The target is a ParB/Sulfiredoxin domain-containing protein from Devosia.

Target sequence: MIELPPAIEEYWYAFDWNVEALWALDLPSEAFPIDKLLWHLDVPLWELDGHRYALTPRQVLRSPYRYDKEYRRVRAASLVFPIEITRLKGRWLILDGVHRMTRAHEDGHEEIFVRKVPRKLIR

Starting minibinder sequence: GVDLSEIAPGLIELFLREPPEKVADVVEKLGITMSFVLRVQTFAAEKFSPEQKERVIESLKVVFARNPKTSVVPAELQRYIDAIRAA

In silico complex, binder last:
Amino acid sequence: MIELPPAIEEYWYAFDWNVEALWALDLPSEAFPIDKLLWHLDVPLWELDGHRYALTPRQVLRSPYRYDKEYRRVRAASLVFPIEITRLKGRWLILDGVHRMTRAHEDGHEEIFVRKVPRKLIR
Amino acid sequence: GVDLSEIAPGLIELFLREPPEKVADVVEKLGITMSFVLRVQTFAAEKFSPEQKERVIESLKVVFARNPKTSVVPAELQRYIDAIRAA
Repeated sequence: MIELPPAIEEYWYAFDWNVEALWALDLPSEAFPIDKLLWHLDVPLWELDGHRYALTPRQVLRSPYRYDKEYRRVRAASLVFPIEITRLKGRWLILDGVHRMTRAHEDGHEEIFVRKVPRKLIR
Repeated sequence: GVDLSEIAPGLIELFLREPPEKVADVVEKLGITMSFVLRVQTFAAEKFSPEQKERVIESLKVVFARNPKTSVVPAELQRYIDAIRAA
């Protein structure tokens, strides 16, 4: 069970599957404008000091020395792997690949490879 | 459920040790998607010797050729091949 903070709950749904299940899907990859994903930079998606949903990607980018553990994960993220996204309430939600999107943004990429996951496959 | 750490070592060893046609037979029999195969081998590629990289690439091409229904297109395959070589 995934517990979401109230501040992000309306843009997110809880699901109980692992990342390997996403990777096993046979879905096409496509170049996608990164600016439609940048709203994730301001969502507290990452753990801080053992507390889930406490640290935003933008905080990490602003203070990489202070958030060194998470920043190292951003820099280590390989952009070869497309990220998984789905359409939710008029926005594109990242299912897997927030570190990759964050790296691509920091590196100045205008597009990123994605795989669009139909909602029916998430449940 | 099954995660990458449980499947990936056997899939990596399969690609490194077996002839391409045997690799393709096993991938088909187990129903492993081309997308999953590409991610596993590319993730592991930094640990391969140049000879191992080319052996894995040879088998990836055979697996791809025997899976015409995959959503993976030749340009995407080539991007993964380039990444394996550069690792």

All structures and effects described here are computed predictions, and none has been measured.

## Design 1: Arg39Lys

Arg39, in the binder's third helix, lies against the target's Trp23, Phe81 and Pro82. It hydrogen-bonds to the Pro82 backbone and forms a salt bridge with Glu84, close to the positive Arg100 and Arg115.

The modelled interface deteriorates sharply. Lysine keeps the salt bridge but loses Pro82, so charge alone seems insufficient: arginine's flat guanidinium group can donate hydrogen bonds in several directions.

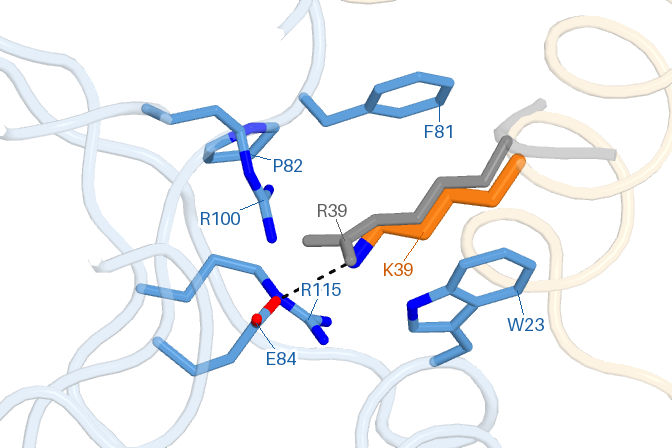
Arg39Lys near the target's Trp23, Pro82 and Glu84, with the old side chain gray, the new one orange and target residues blue. Dashes in these pictures mark polar contacts in a single prediction; a bond that most other predictions lack is treated as absent in the text.

## Design 2: Ser35Pro

Ser35, in the same helix, only grazes the target's Trp23, Leu25, Asp26, Leu27 and Arg115.

This design ranks better and becomes the running best. Pro35 settles against Asp26, and its ring may also steady the local binder backbone.

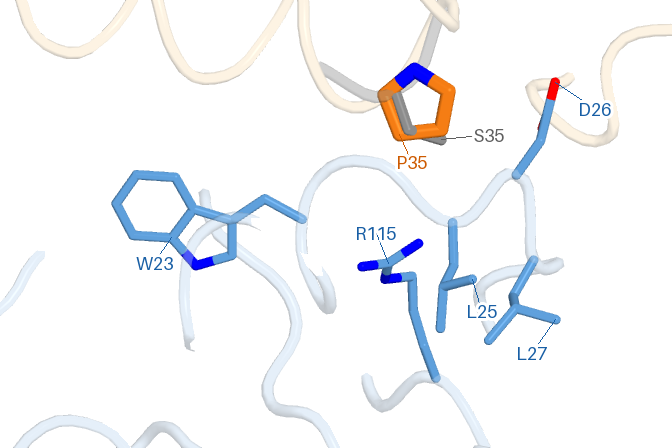
Ser35Pro beside the target's Trp23, Asp26 and Leu27.

## Design 3: Thr33Asn + Tyr80Ser

The binder's loop residue Thr33 touches the target's Ala24 and Asp26 and hydrogen-bonds to the Ala24 backbone. Tyr80, in the binder's fifth helix, rests on the target's Val80 and Phe81.

The pair is predicted to be very damaging, leaving no reliable placement for the binder. Losing the aromatic ring or altering the hydrogen-bonding side chain could each be responsible.

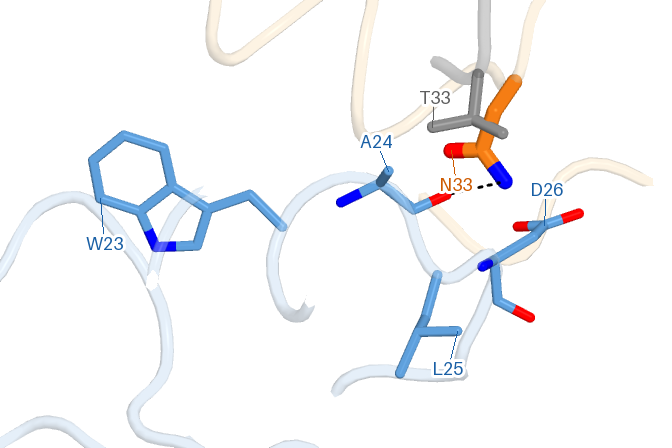
Thr33Asn near the target's Ala24 and Asp26.

## Design 4: Phe36Tyr + Val72Ala + Tyr80His

Phe36, in the binder's third helix, covers the target's Trp23 and Ala24. The binder's Val72 brushes Asp26 from a loop, and Tyr80 meets the target's Val80 and Phe81.

The design scores far below the running best. All three replacements keep the same partners, so the contacts do not explain the drop.

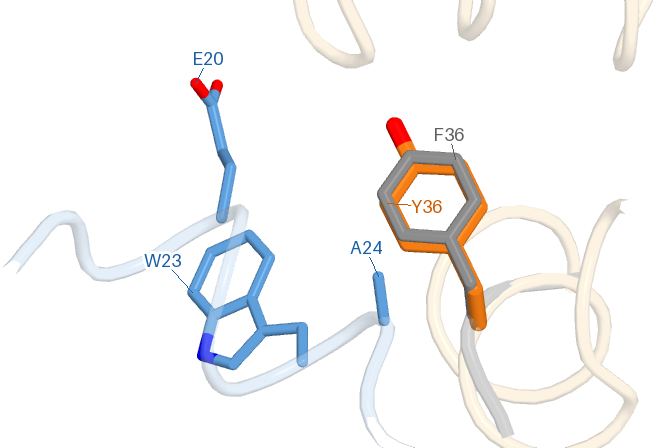
Phe36Tyr with the target's Glu20, Trp23 and Ala24.

## Design 5: Arg39Gln

The binder's Arg39 links the target's Trp23 and Phe81 with the Pro82 backbone and Glu84.

With glutamine, the design ranks much worse and its docking is uncertain. A shorter, neutral side chain cannot form the salt bridge, which probably helps fix the binder in place.

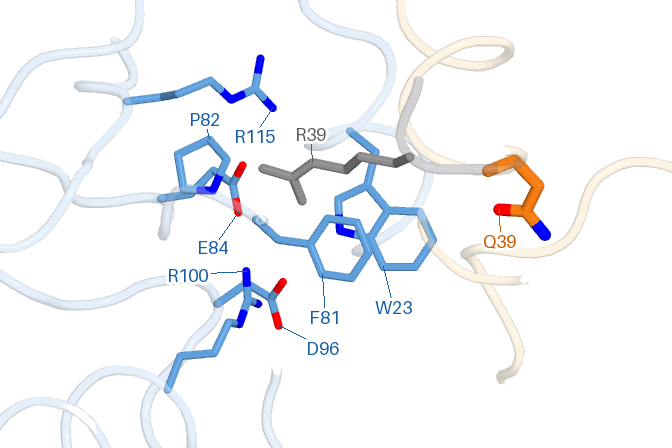
Arg39Gln laid onto the earlier design's pose, near the target's Trp23, Pro82 and Glu84.

## Design 6: Phe36Trp

The binder's Phe36 sits against Trp23 and Ala24 in a target helix.

Tryptophan is predicted to be tolerated, with no clear gain, and is not kept. It retains those partners and reaches Glu20, suggesting room for a larger ring.

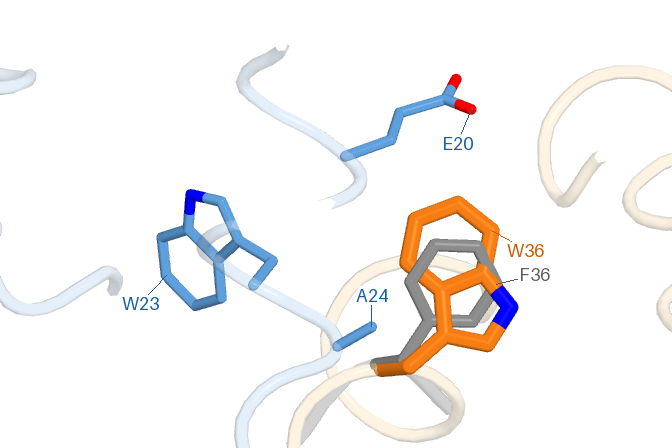
Phe36Trp beside the target's Glu20, Trp23 and Ala24.

## Design 7: Phe36Leu + Arg39Asp + Phe43Met

All three positions lie in the binder's third helix. Phe36 contacts the target's Trp23 and Ala24, Arg39 pairs with Glu84, and Phe43 skims Phe81.

Together the mutations are predicted to diminish binding greatly, and no dependable complex emerges. Asp39 is the likeliest cause, since it would face Glu84 with the same charge, though the others may contribute.

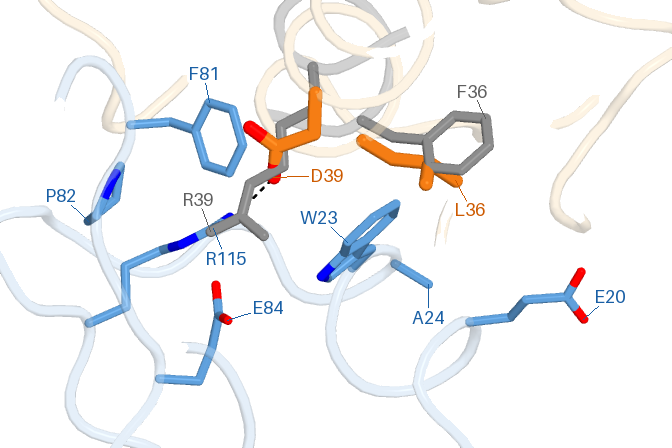
Arg39Asp and Phe36Leu near the target's Trp23, Phe81 and Glu84.

## Design 8: Leu4Phe + Thr33Asp + Phe36Tyr

Leu4, in a loop near the binder's N-terminus, touches the target's Glu20 and Ala24. The binder's Thr33 bonds to the Ala24 backbone, and Phe36 lies over Trp23 and Ala24.

This combination ranks far worse, with the binder's position unresolved. Asp33 might be repelled by the target's Asp26, but its effect is not isolated.

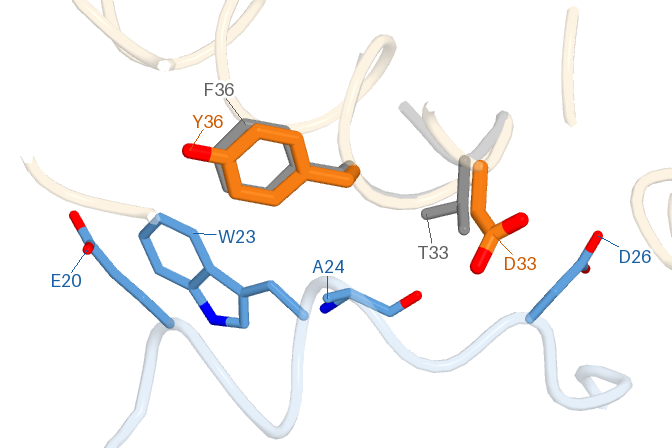
Thr33Asp and Phe36Tyr among the target's Glu20, Trp23, Ala24 and Asp26.

## Design 9: Arg39Leu + Tyr80Glu

The binder's Arg39 and Tyr80 both touch the target's Phe81, with Arg39 also bonding to Pro82 and Glu84.

The modelled interface deteriorates severely, and no trustworthy arrangement is found. Both changes look mismatched: leucine cannot make arginine's polar bonds, while glutamate brings charge to a hydrophobic patch.

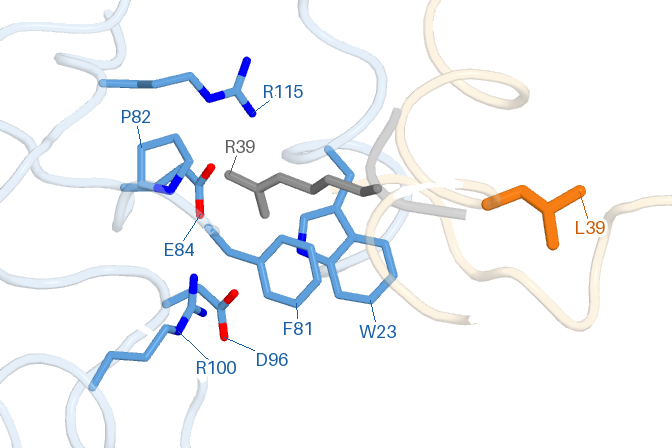
Arg39Leu laid onto the earlier design's pose, near the target's Phe81, Pro82 and Glu84.

## Design 10: Pro9Gln + Phe43Leu

Pro9, in the binder's first helix, has no lasting contact with the target. Phe43 only just reaches the target's Phe81.

The pair is predicted to be advantageous and joins Pro35 in the running best. Leu43 nestles against the target's Trp23 and Phe81, and the binder's Ser5 backbone gains a hydrogen bond to Glu20. Leucine may fit these rings better, although Gln9, still away from the target, could help by relaxing its helix.

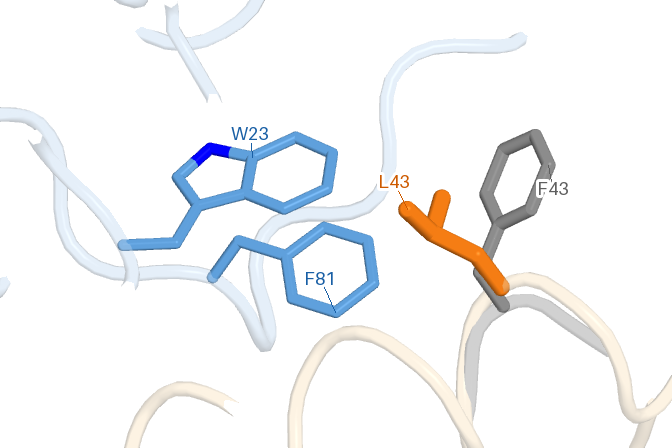
Phe43Leu beside the target's Trp23 and Phe81.

## Design 11: Phe36Leu + Thr70Val

The binder's Phe36 now contacts the target's Glu20, Trp23 and Ala24, with a backbone-to-backbone hydrogen bond to Trp23. Thr70, in a binder loop, hydrogen-bonds to Asp26.

The result scores far below the running best. Leu36 keeps only its packing with Trp23 and Ala24, and Val70, lacking a hydroxyl, lets go of Asp26. The binder also loses its bonds from Ser5 to Glu20 and from Arg39 to Pro82, suggesting widespread loosening.

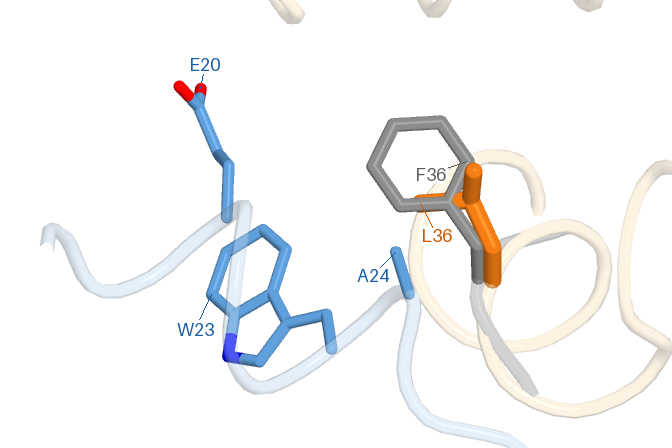
Phe36Leu with the target's Glu20, Trp23 and Ala24.

## Design 12: Thr70Arg

The binder's Thr70 offers its hydroxyl to Asp26, in a target loop.

Arginine is predicted to diminish binding. It forms a salt bridge with Asp26, but the binder's neighboring Ser71 loses a hydrogen bond to that residue's backbone. A close fit between the loops seems to matter more than added charge.

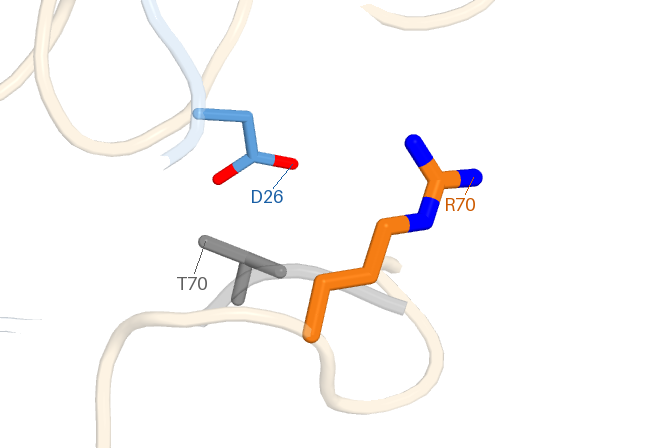
Thr70Arg next to the target's Asp26.

## Design 13: Tyr80Phe

The binder's Tyr80 leans on the target's Val80 and Phe81.

Removing its hydroxyl makes the design rank worse. Phenylalanine keeps both partners, while the binder's Phe36 loses touch with Glu20. The hydroxyl may help position the binder, though no bond from it to the target accounts for this.

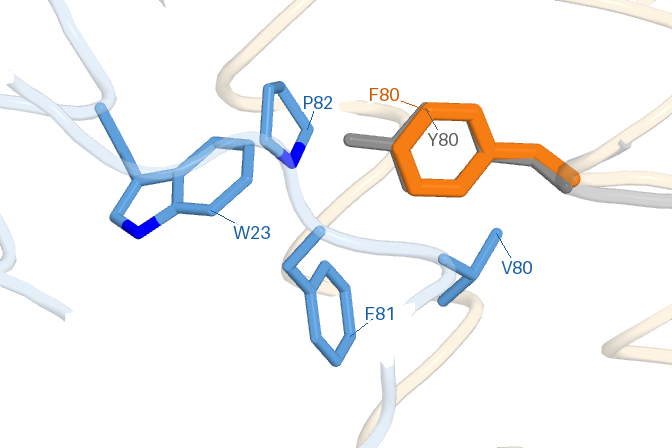
Tyr80Phe near the target's Val80, Phe81 and Pro82.

## Design 14: Leu4Gln + Phe36Trp + Arg39Tyr

The binder's Leu4 touches the target's Glu20 and Ala21, Phe36 spans Glu20, Trp23 and Ala24, and Arg39 bonds to Pro82 and Glu84.

The set is predicted to be highly damaging. Gln4 gives up Ala21 and Trp36 gives up Ala24. Tyr39 meets the target's Val19, Trp23 and Phe81 without arginine's polar bonds. Since Trp36 alone was tolerated earlier, suspicion falls mainly on position 39.

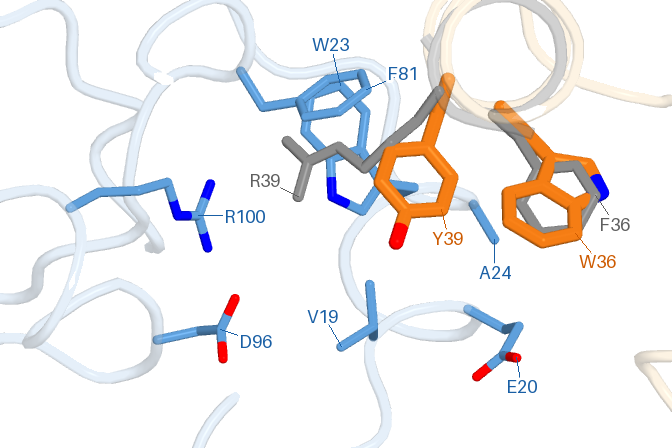
Arg39Tyr and Phe36Trp near the target's Val19, Trp23 and Phe81.

## Design 15: Leu4Arg + Glu76Ser + Tyr80Val

The binder's Leu4 rests against the target's Glu20 and Ala21, Glu76 lightly contacts Ser29 and Pro82, and Tyr80 covers the target's Val80 and Phe81.

The design ranks much worse. The binder shifts, with Arg4 forming a salt bridge to Glu20 and touching Val19 and Trp23. Binder positions 76 and 80 disengage, Arg39 loses its bond to Pro82, and Arg79 leaves the target's Phe113. The new charge pair apparently cannot offset these losses.

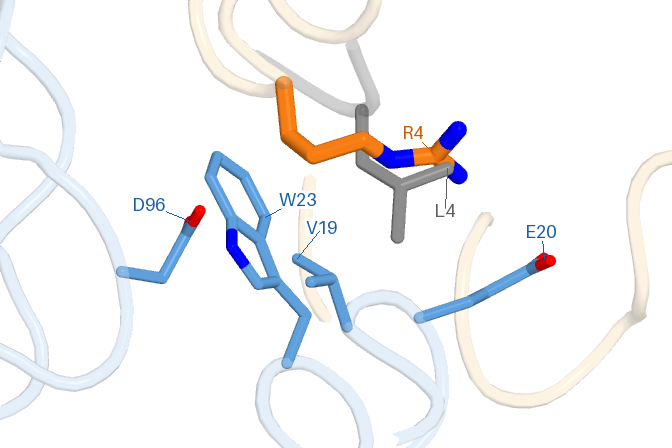
Leu4Arg near the target's Val19, Glu20 and Trp23, with the old binder laid onto the new pose.

## Design 16: Asp3Glu + Phe36Tyr + Leu43Met

The binder's Asp3 has no persistent partner. Phe36 lies along the target's Glu20, Trp23 and Ala24, and Leu43 contacts Trp23 and Phe81.

The modelled interface improves, and all three mutations enter the running best. Tyr36 keeps the ring's contacts and adds a hydrogen bond to Glu20. Met43 retains leucine's partners, Glu3 grazes Glu20, and the binder's Leu4 now reaches Trp23. The tyrosine bond is a plausible but unisolated cause. Tyr36 also appeared in designs 4 and 8, where its companions or the earlier background may have caused the losses.

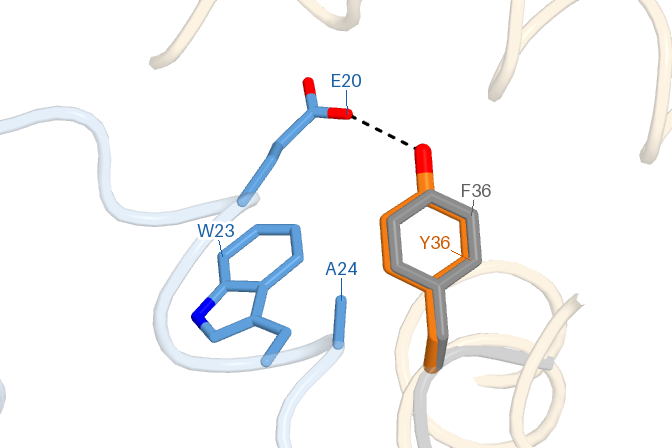
Phe36Tyr alongside the target's Glu20, Trp23 and Ala24.

## Design 17: Met43Trp + Tyr80Trp

The binder's Met43 touches the target's Trp23 and Phe81, while Tyr80 touches Val80 and Phe81.

The double mutant scores below the running best. Trp80 extends to the target's Pro82, but Trp43 loses Trp23. Two bulky rings may fit poorly around Phe81.

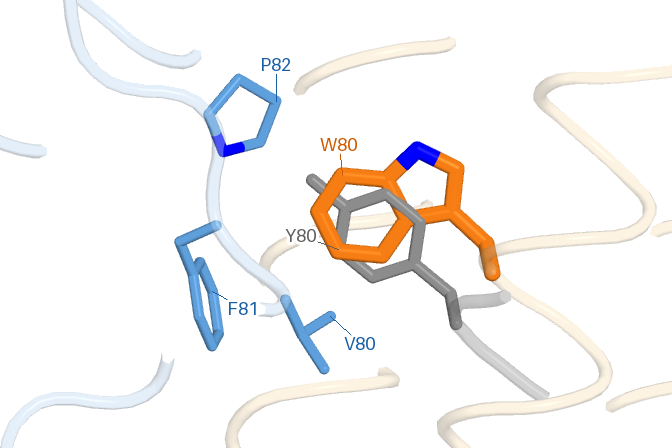
Tyr80Trp with the target's Val80, Phe81 and Pro82.

## Design 18: Leu11Val + Val27Leu + Met43Leu

Leu11 and Val27, in the binder's first and second helices, make no regular target contact. Met43 adjoins the target's Trp23 and Phe81.

The ranking is essentially unchanged, so the running best stays. Val11 and Leu27 remain off the interface, Leu43 keeps methionine's partners, and the binder's Val40 gains contact with Trp23. Leucine and methionine appear similarly suitable at position 43.

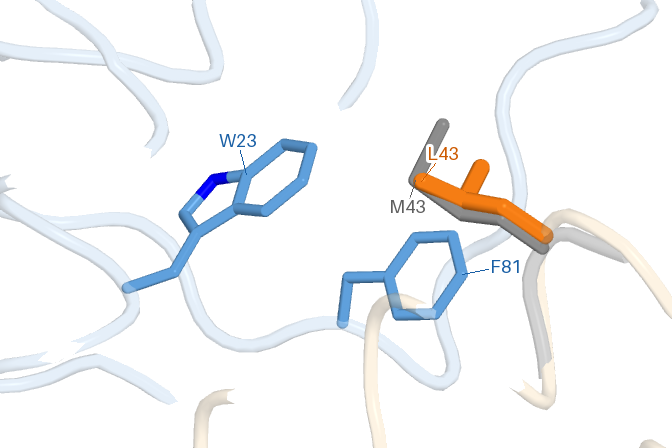
Met43Leu near the target's Trp23 and Phe81.

## Design 19: Arg39Asn + Arg79Val

The binder's Arg39 now forms salt bridges with the target's Glu84 and Asp96, alongside its Pro82 bond and aromatic contacts. Arg79, in the binder's fifth helix, lies against the target's Phe113.

These mutations are predicted to diminish binding and are not kept. Asn39 still touches Trp23 and Phe81 but loses the polar bonds, a likely cost. Val79 contacts the target's Val80 instead of Phe113.

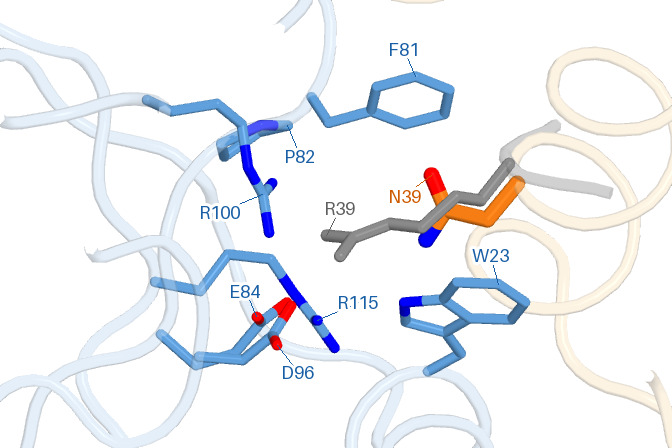
Arg39Asn among the target's Trp23, Phe81, Glu84 and Asp96.

## The final design

Design 16 is the overall best, carrying Asp3Glu + Pro9Gln + Ser35Pro + Phe36Tyr + Phe43Met relative to the start. It ranks far better than the starting binder, and its interface is predicted with confidence.

Final sequence: GVELSEIAQGLIELFLREPPEKVADVVEKLGITMPYVLRVQTMAAEKFSPEQKERVIESLKVVFARNPKTSVVPAELQRYIDAIRAA

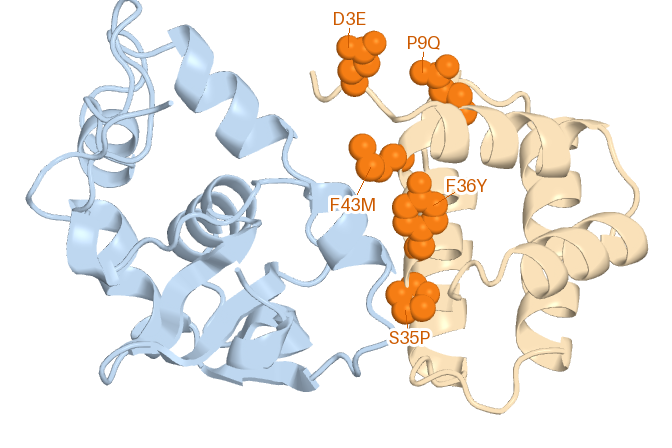
The whole final complex, with the target pale blue, the binder pale orange and side chains that differ from the start as orange spheres.

The predictions favor a binder that covers the target's Trp23 and Phe81 and bonds to the polar groups around them. Arginine at binder position 39 does both, reaching Pro82, Glu84 and Asp96. Every design replacing it ranks worse, even with lysine.

Along the same binder helix, the predictions favor proline at 35, an aromatic ring at 36 and methionine or leucine at 43. Tyrosine at 36 can also hydrogen-bond to the target's Glu20. At the edges, they favor keeping the binder's Leu4 against Trp23, Thr33 at the Ala24 backbone, the small hydroxyl-bearing Thr70 and Ser71 at Asp26, and Tyr80 on the target's Val80 and Phe81.

The changes to avoid on their own are lysine or glutamine at binder position 39, arginine at 70 and phenylalanine at 80. Leucine at 36, tryptophan at 43 and small or acidic residues at 80 also look unfavorable, though they appear only in combinations. A new salt bridge is no predicted gain when it comes at the expense of existing packing and hydrogen bonds.